Q: A tryptophan sits just ahead of the paired cysteines in this target, a TlpA family protein disulfide reductase from Saprospirales. What does a minibinder need at that site?

The target is: MLLEKSLPCFLLLTLFAINCSGPSRTASVPAKPSDPNERLAKIKMTDLNGQPVSLKDFAGKPIFLNFWATWCGPCVNEMPSVEKASKLFKDDIVFLAVSDESPALIKSYVKKNKFSFNFAHLDVTYLDVYVKVLPTTLLIDGKGQLVEEEEGFRNWMDADSQEKLKSLIKK

The starting binder, 70 residues long, is: MTKEELEELKEKLEKVKTYKELHKVLYEFNKKYGYWFSVKFGDDGSAEIYVYDPEKDEYELVAEKEPLEN

A model of the two together, with the target as the first chain:
């Protein structure tokens, strides 16, 4: 049975003919720090009552740091599983969700959905802290070290996620 | 999303120059029409804006932005 073989050759020619070596790069984007602690130090937050919040305020405990927004479909879709995980690990992991939206808007969202974990306002842009996708979750161990970055939707109650959270405690 | 709503979104996004302006447009459009968004930033600070299509159960790219300021 002989089925066609004509397409692969055209792809090679197309790649050479394009020769898209044109340098359209912009040099204005800062490189992510090689030291993850420099990145974490750039994260400036305000709680829903207008008080500053720092990751250092939770020293000694692992932190689940979630970047989200109310207009972000995948963010909102994962929130129920984040709530369940936050109850399961309530004594072991600090769960904190941060959005660049106003504290009043965040507070209204939390009240409507009856979420029981922590929320804060992000005082810088997501890109200032190298968050390129929403949702993004940073897992920080009890020594303050960034150990995991998860981009995109996740069911935080599935087996793989639960293992990640358990290992965060153990470090 | 209706054709007219999509054109409104694209028109507002063309005027966006900063990340704050981008997020404000997405928030206002979500509140006004109930659409859900996803955004992906490139290493150069460019942005791809996706809107959820409930009929296809997928996010579709609707706009691309040159690197934004701020």
């Amino acid at each position: 049975m002989l089925l066609e073989k004509s397409l692969p050759c055209f792809l090679l020619l197309t790649l050479f003919a394009i020769n898209c070596s044109g340098p359209s790069r912009t040099a204005s984007v800062p490189a992510k720090p090689s030291d993850p602690n420099e990145r974490l130090a750039k994260i400036k937050m305000t709680d829903l009552n207008g008080q500053p919040v720092s990751l250092k305020d939770f020293a000694g405990k692992p932190i689940f740091l979630n970047f989200w927004a109310t207009w972000c479909g995948p963010c909102v879709n994962e929130m129920p599983s984040v709530e369940k995980a936050s109850k399961l690990f309530k004594d072991d992991i600090v769960f904190l969700a941060v959005s660049d939206e106003s504290p009043a808007l965040i507070k209204s969202y939390v009240k409507k959905n009856k979420f029981s974990f922590n929320f804060a306002h992000l005082d810088v842009t997501y890109l200032d802290v190298y968050v390129k996708v929403l949702p993004t979750t940073l897992l920080i161990d009890g020594k303050g070290q960034l150990v995991e970055e998860e981009e995109g939707f996740r069911n935080w109650m599935d087996a793989d996620s639960q293992e990640k959270l358990k290992s965060l405690i153990k470090k | 999303m209706t054709k007219e709503e999509l054109e409104e979104l694209k028109e507002k996004l063309e005027k966006v120059k900063t990340y704050k302006e981008l997020h404000k447009v997405l928030y206002e459009f979500n509140k006004k029409y109930g659409y859900w968004f996803s955004v992906k930033f490139g290493d150069d600070g460019s942005a791809e804006i996706y809107v959820y299509d409930p009929e296809k159960d997928e996010y579709e790219l609707v706009a691309e932005k040159e690197p934004l300021e701020n």

A: Each variant mutates the binder and is compared with the template, the best design so far. Both the complexes and the binding outcomes drawn from them are computed, not measured.

Q: What does p.Val39Ile do, in the first strand?

A: It is predicted to be tolerated, with no real change, so the template stays. Valine and isoleucine both rest against target Trp71, and the extra carbon seems to add little.

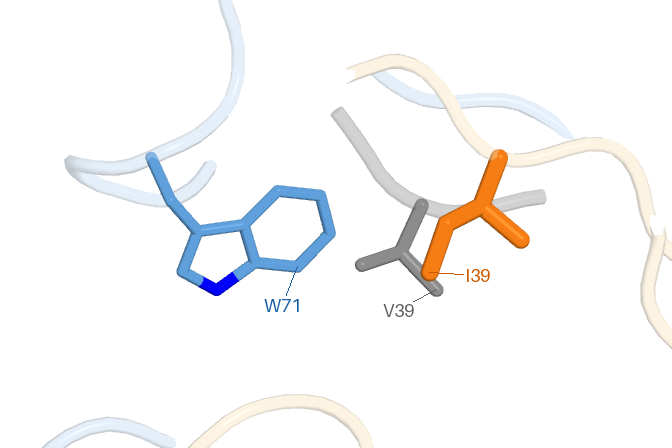
Binder mutation p.Val39Ile beside target Trp71, with the old side chain gray, the new one orange and the target blue. In every panel, a dashed line is a polar contact in that particular model; a bond that most other predictions lack is treated as absent in the text.

Q: And p.Leu26Asn, in the second helix?

A: This is predicted to be severely damaging. The leucine lies against target Trp71, whereas the variant has no reliable bound arrangement. A polar amide is probably a poor substitute for hydrocarbon beside the indole ring.

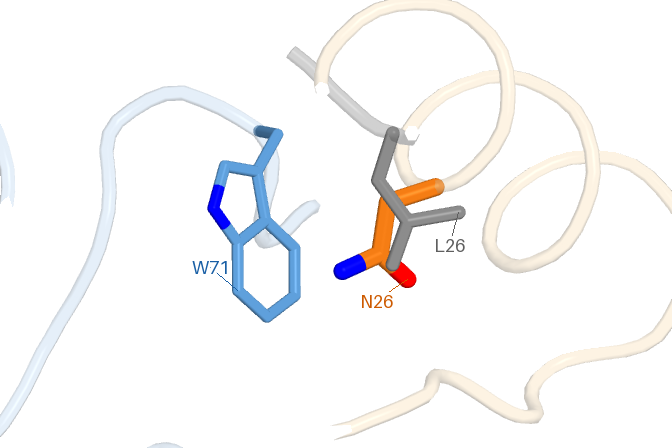
Mutation p.Leu26Asn with target Trp71.

Q: How does p.Phe37Tyr fare, in the first strand?

A: It is predicted to be tolerated but neutral, and is not kept. Either ring contacts target Trp71, and the backbone hydrogen bonds to target Trp71 and Gly73 persist. The hydroxyl finds no evident role.

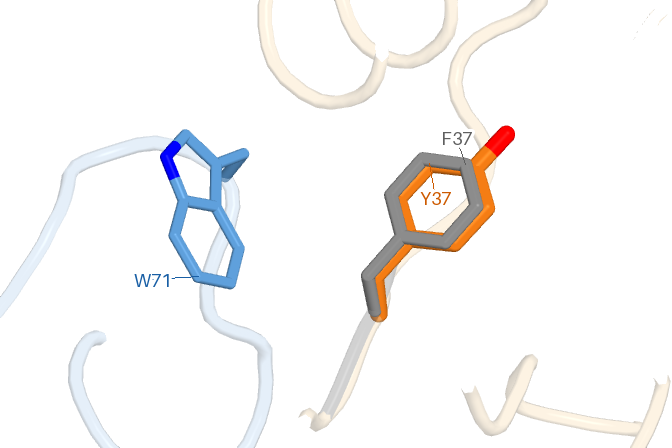
Mutation p.Phe37Tyr with target Trp71.

Q: What about p.Tyr19Ile, in the second helix?

A: Predicted to be strongly advantageous, this variant becomes the template. Both residues meet target Leu127, but a compact, branched side chain may fit it better. Binder Asp44 also gains a backbone hydrogen bond to target Ser28, so the benefit may not be purely local.

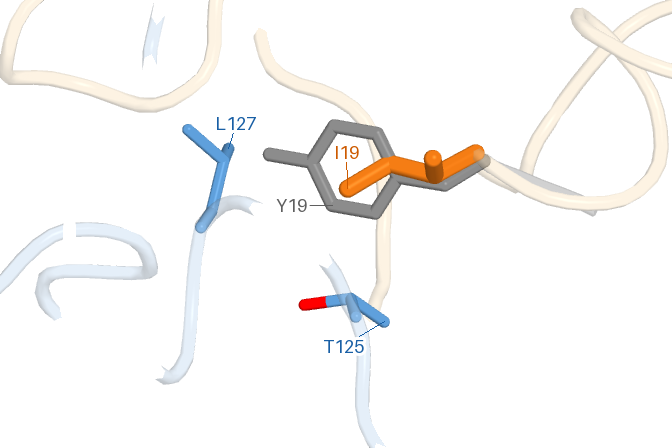
Mutation p.Tyr19Ile with target Thr125 and Leu127, the old binder laid onto the new pose.

Q: And p.Lys40Glu, in the first strand?

A: It is predicted to be advantageous and is carried forward. The lysine grazes target Lys132 and Val133, the glutamate only Lys132, and binder Asp44 loses its new hydrogen bond. A negative charge near the target's lysine plausibly helps even with little direct contact.

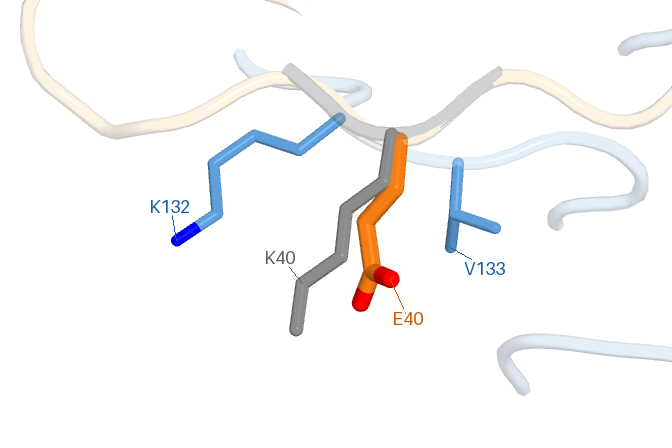
Mutation p.Lys40Glu with target Lys132 and Val133.

Q: What happens with p.His23Val, in the second helix?

A: The mutation is predicted to be tolerated, level with the template, which stands. Histidine touches target Trp71 and Tyr126 and hydrogen bonds to Asp100, while valine keeps only Trp71. Binder Trp36 gains contact with that tryptophan, perhaps offsetting the losses.

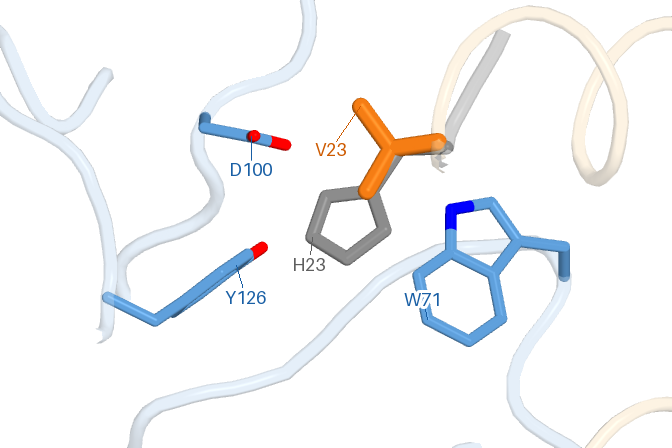
Mutation p.His23Val with target Trp71, Asp100 and Tyr126.

Q: And p.His23Ile?

A: That too is predicted to be tolerated without gain, and is not adopted. Isoleucine reaches all of the histidine's partners without hydrogen bonding, and binder Trp36 again meets target Trp71. The bond to target Asp100 appears dispensable.

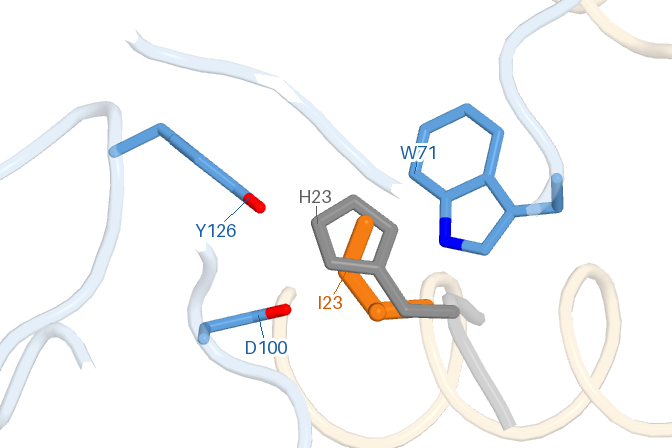
Mutation p.His23Ile with target Trp71, Asp100 and Tyr126.

Q: Further along that helix, what does p.Asn30Tyr do?

A: It is predicted to be highly damaging. Both residues contact target Trp71, so the contacts alone do not explain it. Tyrosine may be too bulky here.

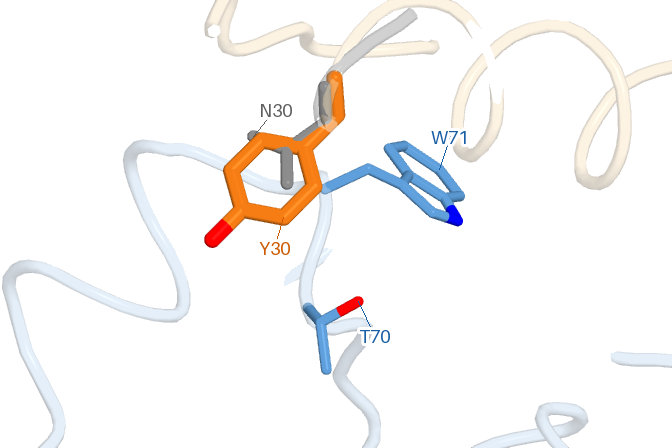
Mutation p.Asn30Tyr with target Thr70 and Trp71.

Q: How about p.Leu26Ser?

A: This variant is predicted to be damaging. Serine still touches target Trp71, and binder Trp36 joins in, but a small polar group probably covers the ring less well than leucine. That reading also fits asparagine at this position.

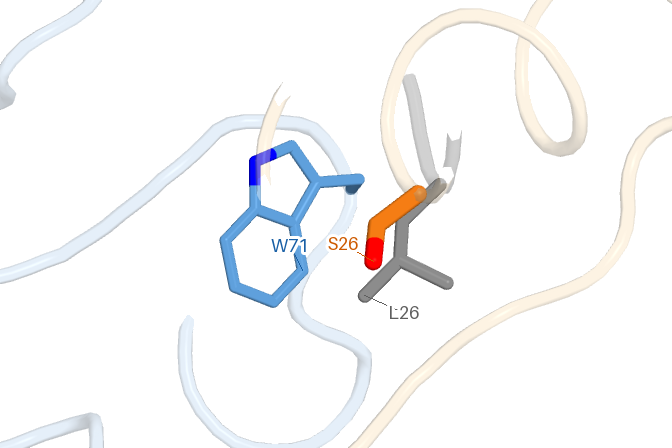
Mutation p.Leu26Ser with target Trp71.

Q: What comes of p.Leu26Arg + p.Glu40Lys + p.Asp43Gly?

A: Together they are predicted to be severely damaging, and no dependable complex emerges. They remove the leucine against target Trp71, undo the earlier charge reversal, and delete the loop aspartate that forms a salt bridge with target Lys132. Each could contribute, but their shares are unknown.

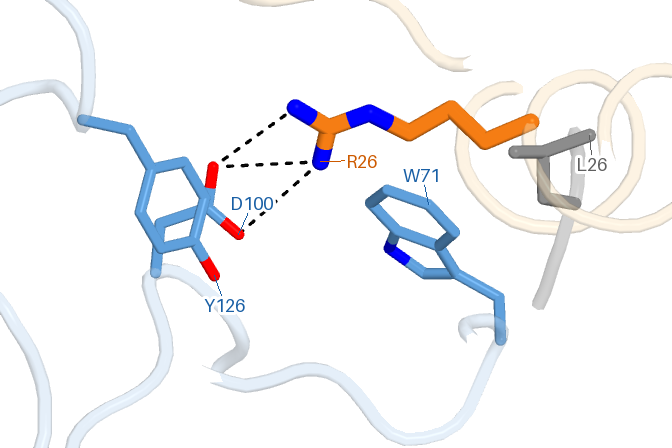
Mutation p.Leu26Arg with target Trp71, Asp100 and Tyr126.

Q: And p.Asn30Tyr + p.Trp36Asn + p.Phe41Gln?

A: This set is also predicted to be very damaging, leaving the binder's placement uncertain. In the template, Asn30 meets target Trp71, Trp36 covers target Gly73 and Val76, and Phe41 lies against target Leu127 and Lys132, bonding backbone to backbone with the latter. Since p.Asn30Tyr is very harmful alone, the cost of losing the two aromatics is unclear.

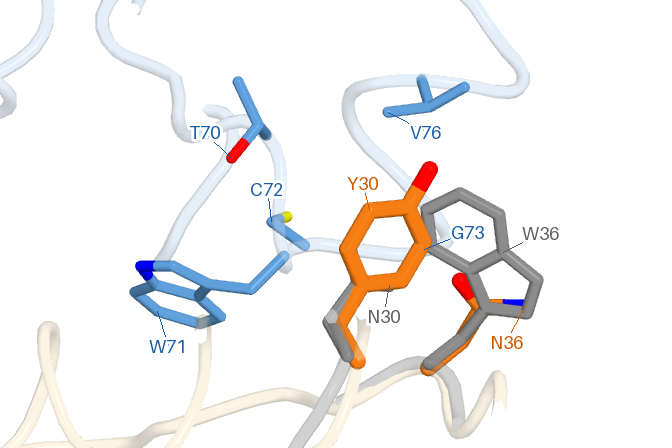
Mutations p.Trp36Asn + p.Asn30Tyr with target Thr70, Trp71, Cys72, Gly73 and Val76.

Q: What does p.Phe37Lys do?

A: It is predicted to be severely damaging, with no trustworthy binding geometry. Lysine could in principle make the same backbone bonds to target Trp71 and Gly73. With tyrosine tolerated, the likely need is a ring against Trp71 that supports those bonds.

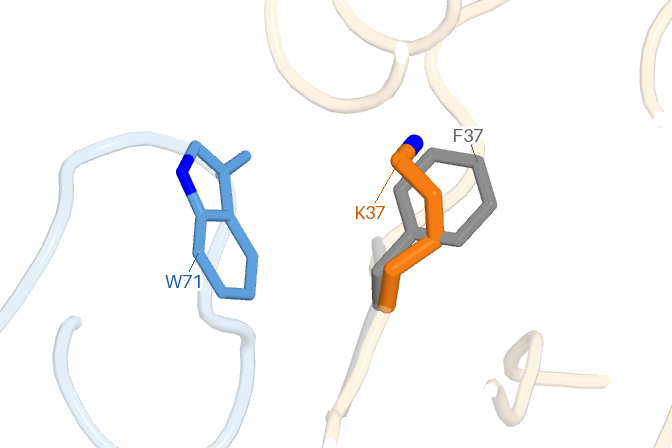
Mutation p.Phe37Lys with target Trp71.

Q: And p.Asp43Gln, in the loop after the first strand?

A: This one is predicted to be strongly damaging. The salt bridge with target Lys132 gives way to a backbone hydrogen bond with target Val29, apparently poor compensation for the lost charge pair.

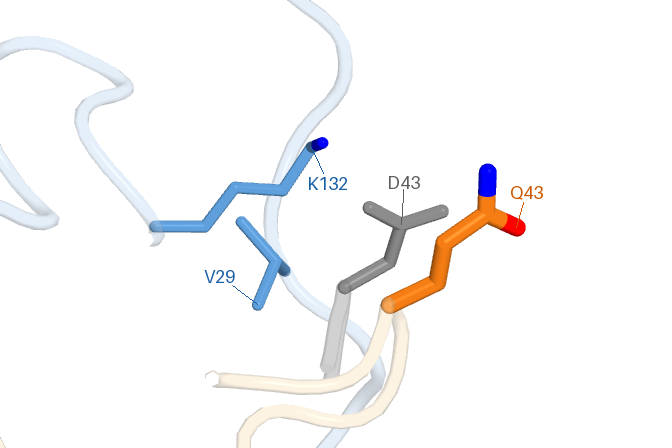
Mutation p.Asp43Gln with target Val29 and Lys132.

Q: How does p.Ile19Leu compare?

A: It is predicted to be damaging. Isoleucine contacts target Leu127, whereas leucine meets target Thr125 instead. The two are isomers, so where the side chain branches seems to matter.

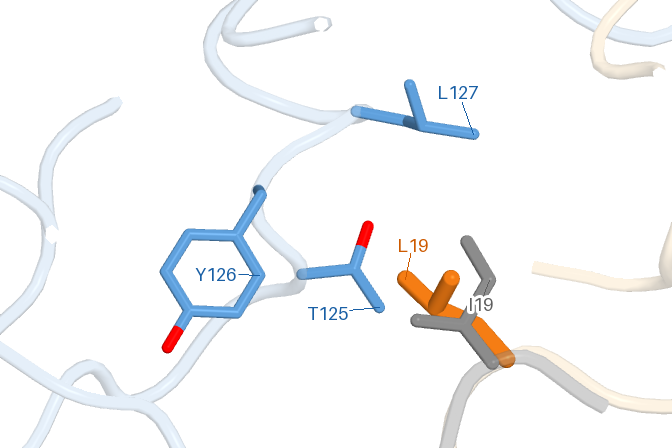
Mutation p.Ile19Leu with target Thr125, Tyr126 and Leu127.

Q: What about p.Tyr35Val, in the loop before the first strand?

A: It is predicted to be advantageous and enters the template. Tyrosine has no consistent target contact, and valine only brushes target Trp71. Neighbouring binder Trp36 gains contact with Trp71, which may help, though that also occurs in variants that do not improve.

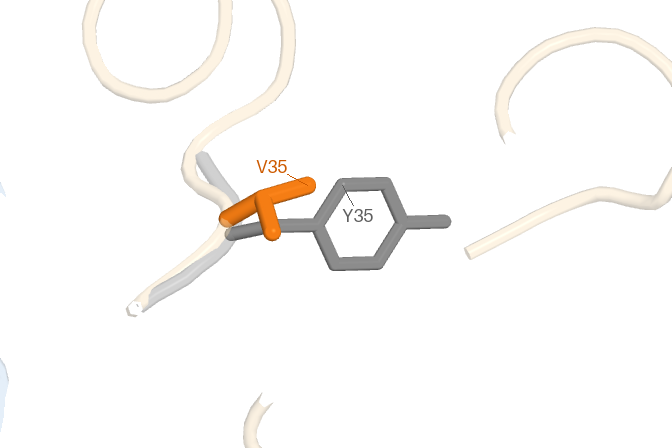
Mutation p.Tyr35Val, with no target residue close enough to be drawn.

Q: And p.His23Val + p.Tyr27Leu + p.Val39Ile?

A: The combination is predicted to be advantageous and is kept. In the second helix, Leu27 retains the tyrosine's contact with target Leu105 and adds target Trp71. Binder Val23 and Ile39 stay against that tryptophan, though position 23 gives up target Asp100 and Tyr126. Those two mutations are neutral singly on earlier templates, but p.Tyr27Leu never appears alone, so the credit belongs to the set, which may enclose the indole more snugly.

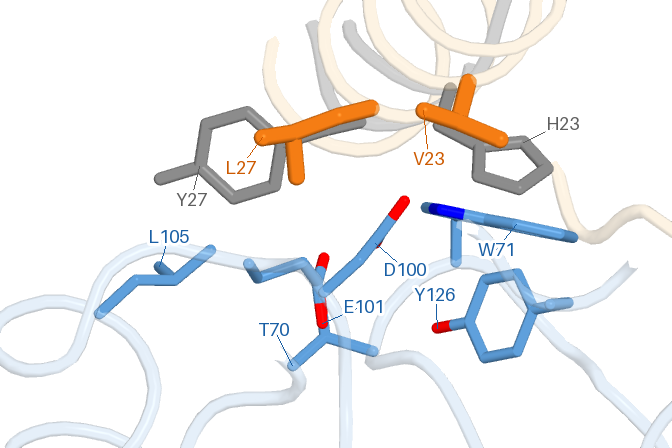
Mutations p.Tyr27Leu + p.His23Val with target Thr70, Trp71, Asp100, Glu101, Leu105 and Tyr126.

Q: Which design is best overall?

A: That latest template, carrying p.Tyr19Ile + p.His23Val + p.Tyr27Leu + p.Tyr35Val + p.Val39Ile + p.Lys40Glu. It is predicted to be far better than the start, with a confidently modelled interface.

Its sequence is: MTKEELEELKEKLEKVKTIKELVKVLLEFNKKYGVWFSIEFGDDGSAEIYVYDPEKDEYELVAEKEPLEN

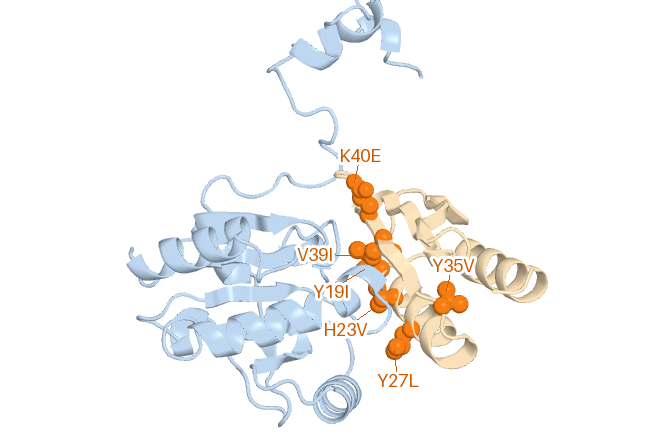
The whole final complex, target pale blue and binder pale orange, with side chains that differ from the start as orange spheres.

Q: So what does this target want from a binder?

A: The predictions favor a largely hydrophobic pocket around target Trp71: aliphatic binder residues at 23, 26, 27 and 39, an aromatic at 37 with its backbone bonded to the target, and Asn30 and Trp36 alongside. Nearby, valine is preferred to tyrosine at 35.

At a second patch, they favor binder Ile19 against target Leu127, which binder Phe41 also covers, and negative charge near target Lys132, from binder Asp43 and Glu40.

They argue against polar residues at binder position 26, tyrosine at 30, lysine at 37 or 40, tyrosine or leucine at 19, and losing the charge at 43.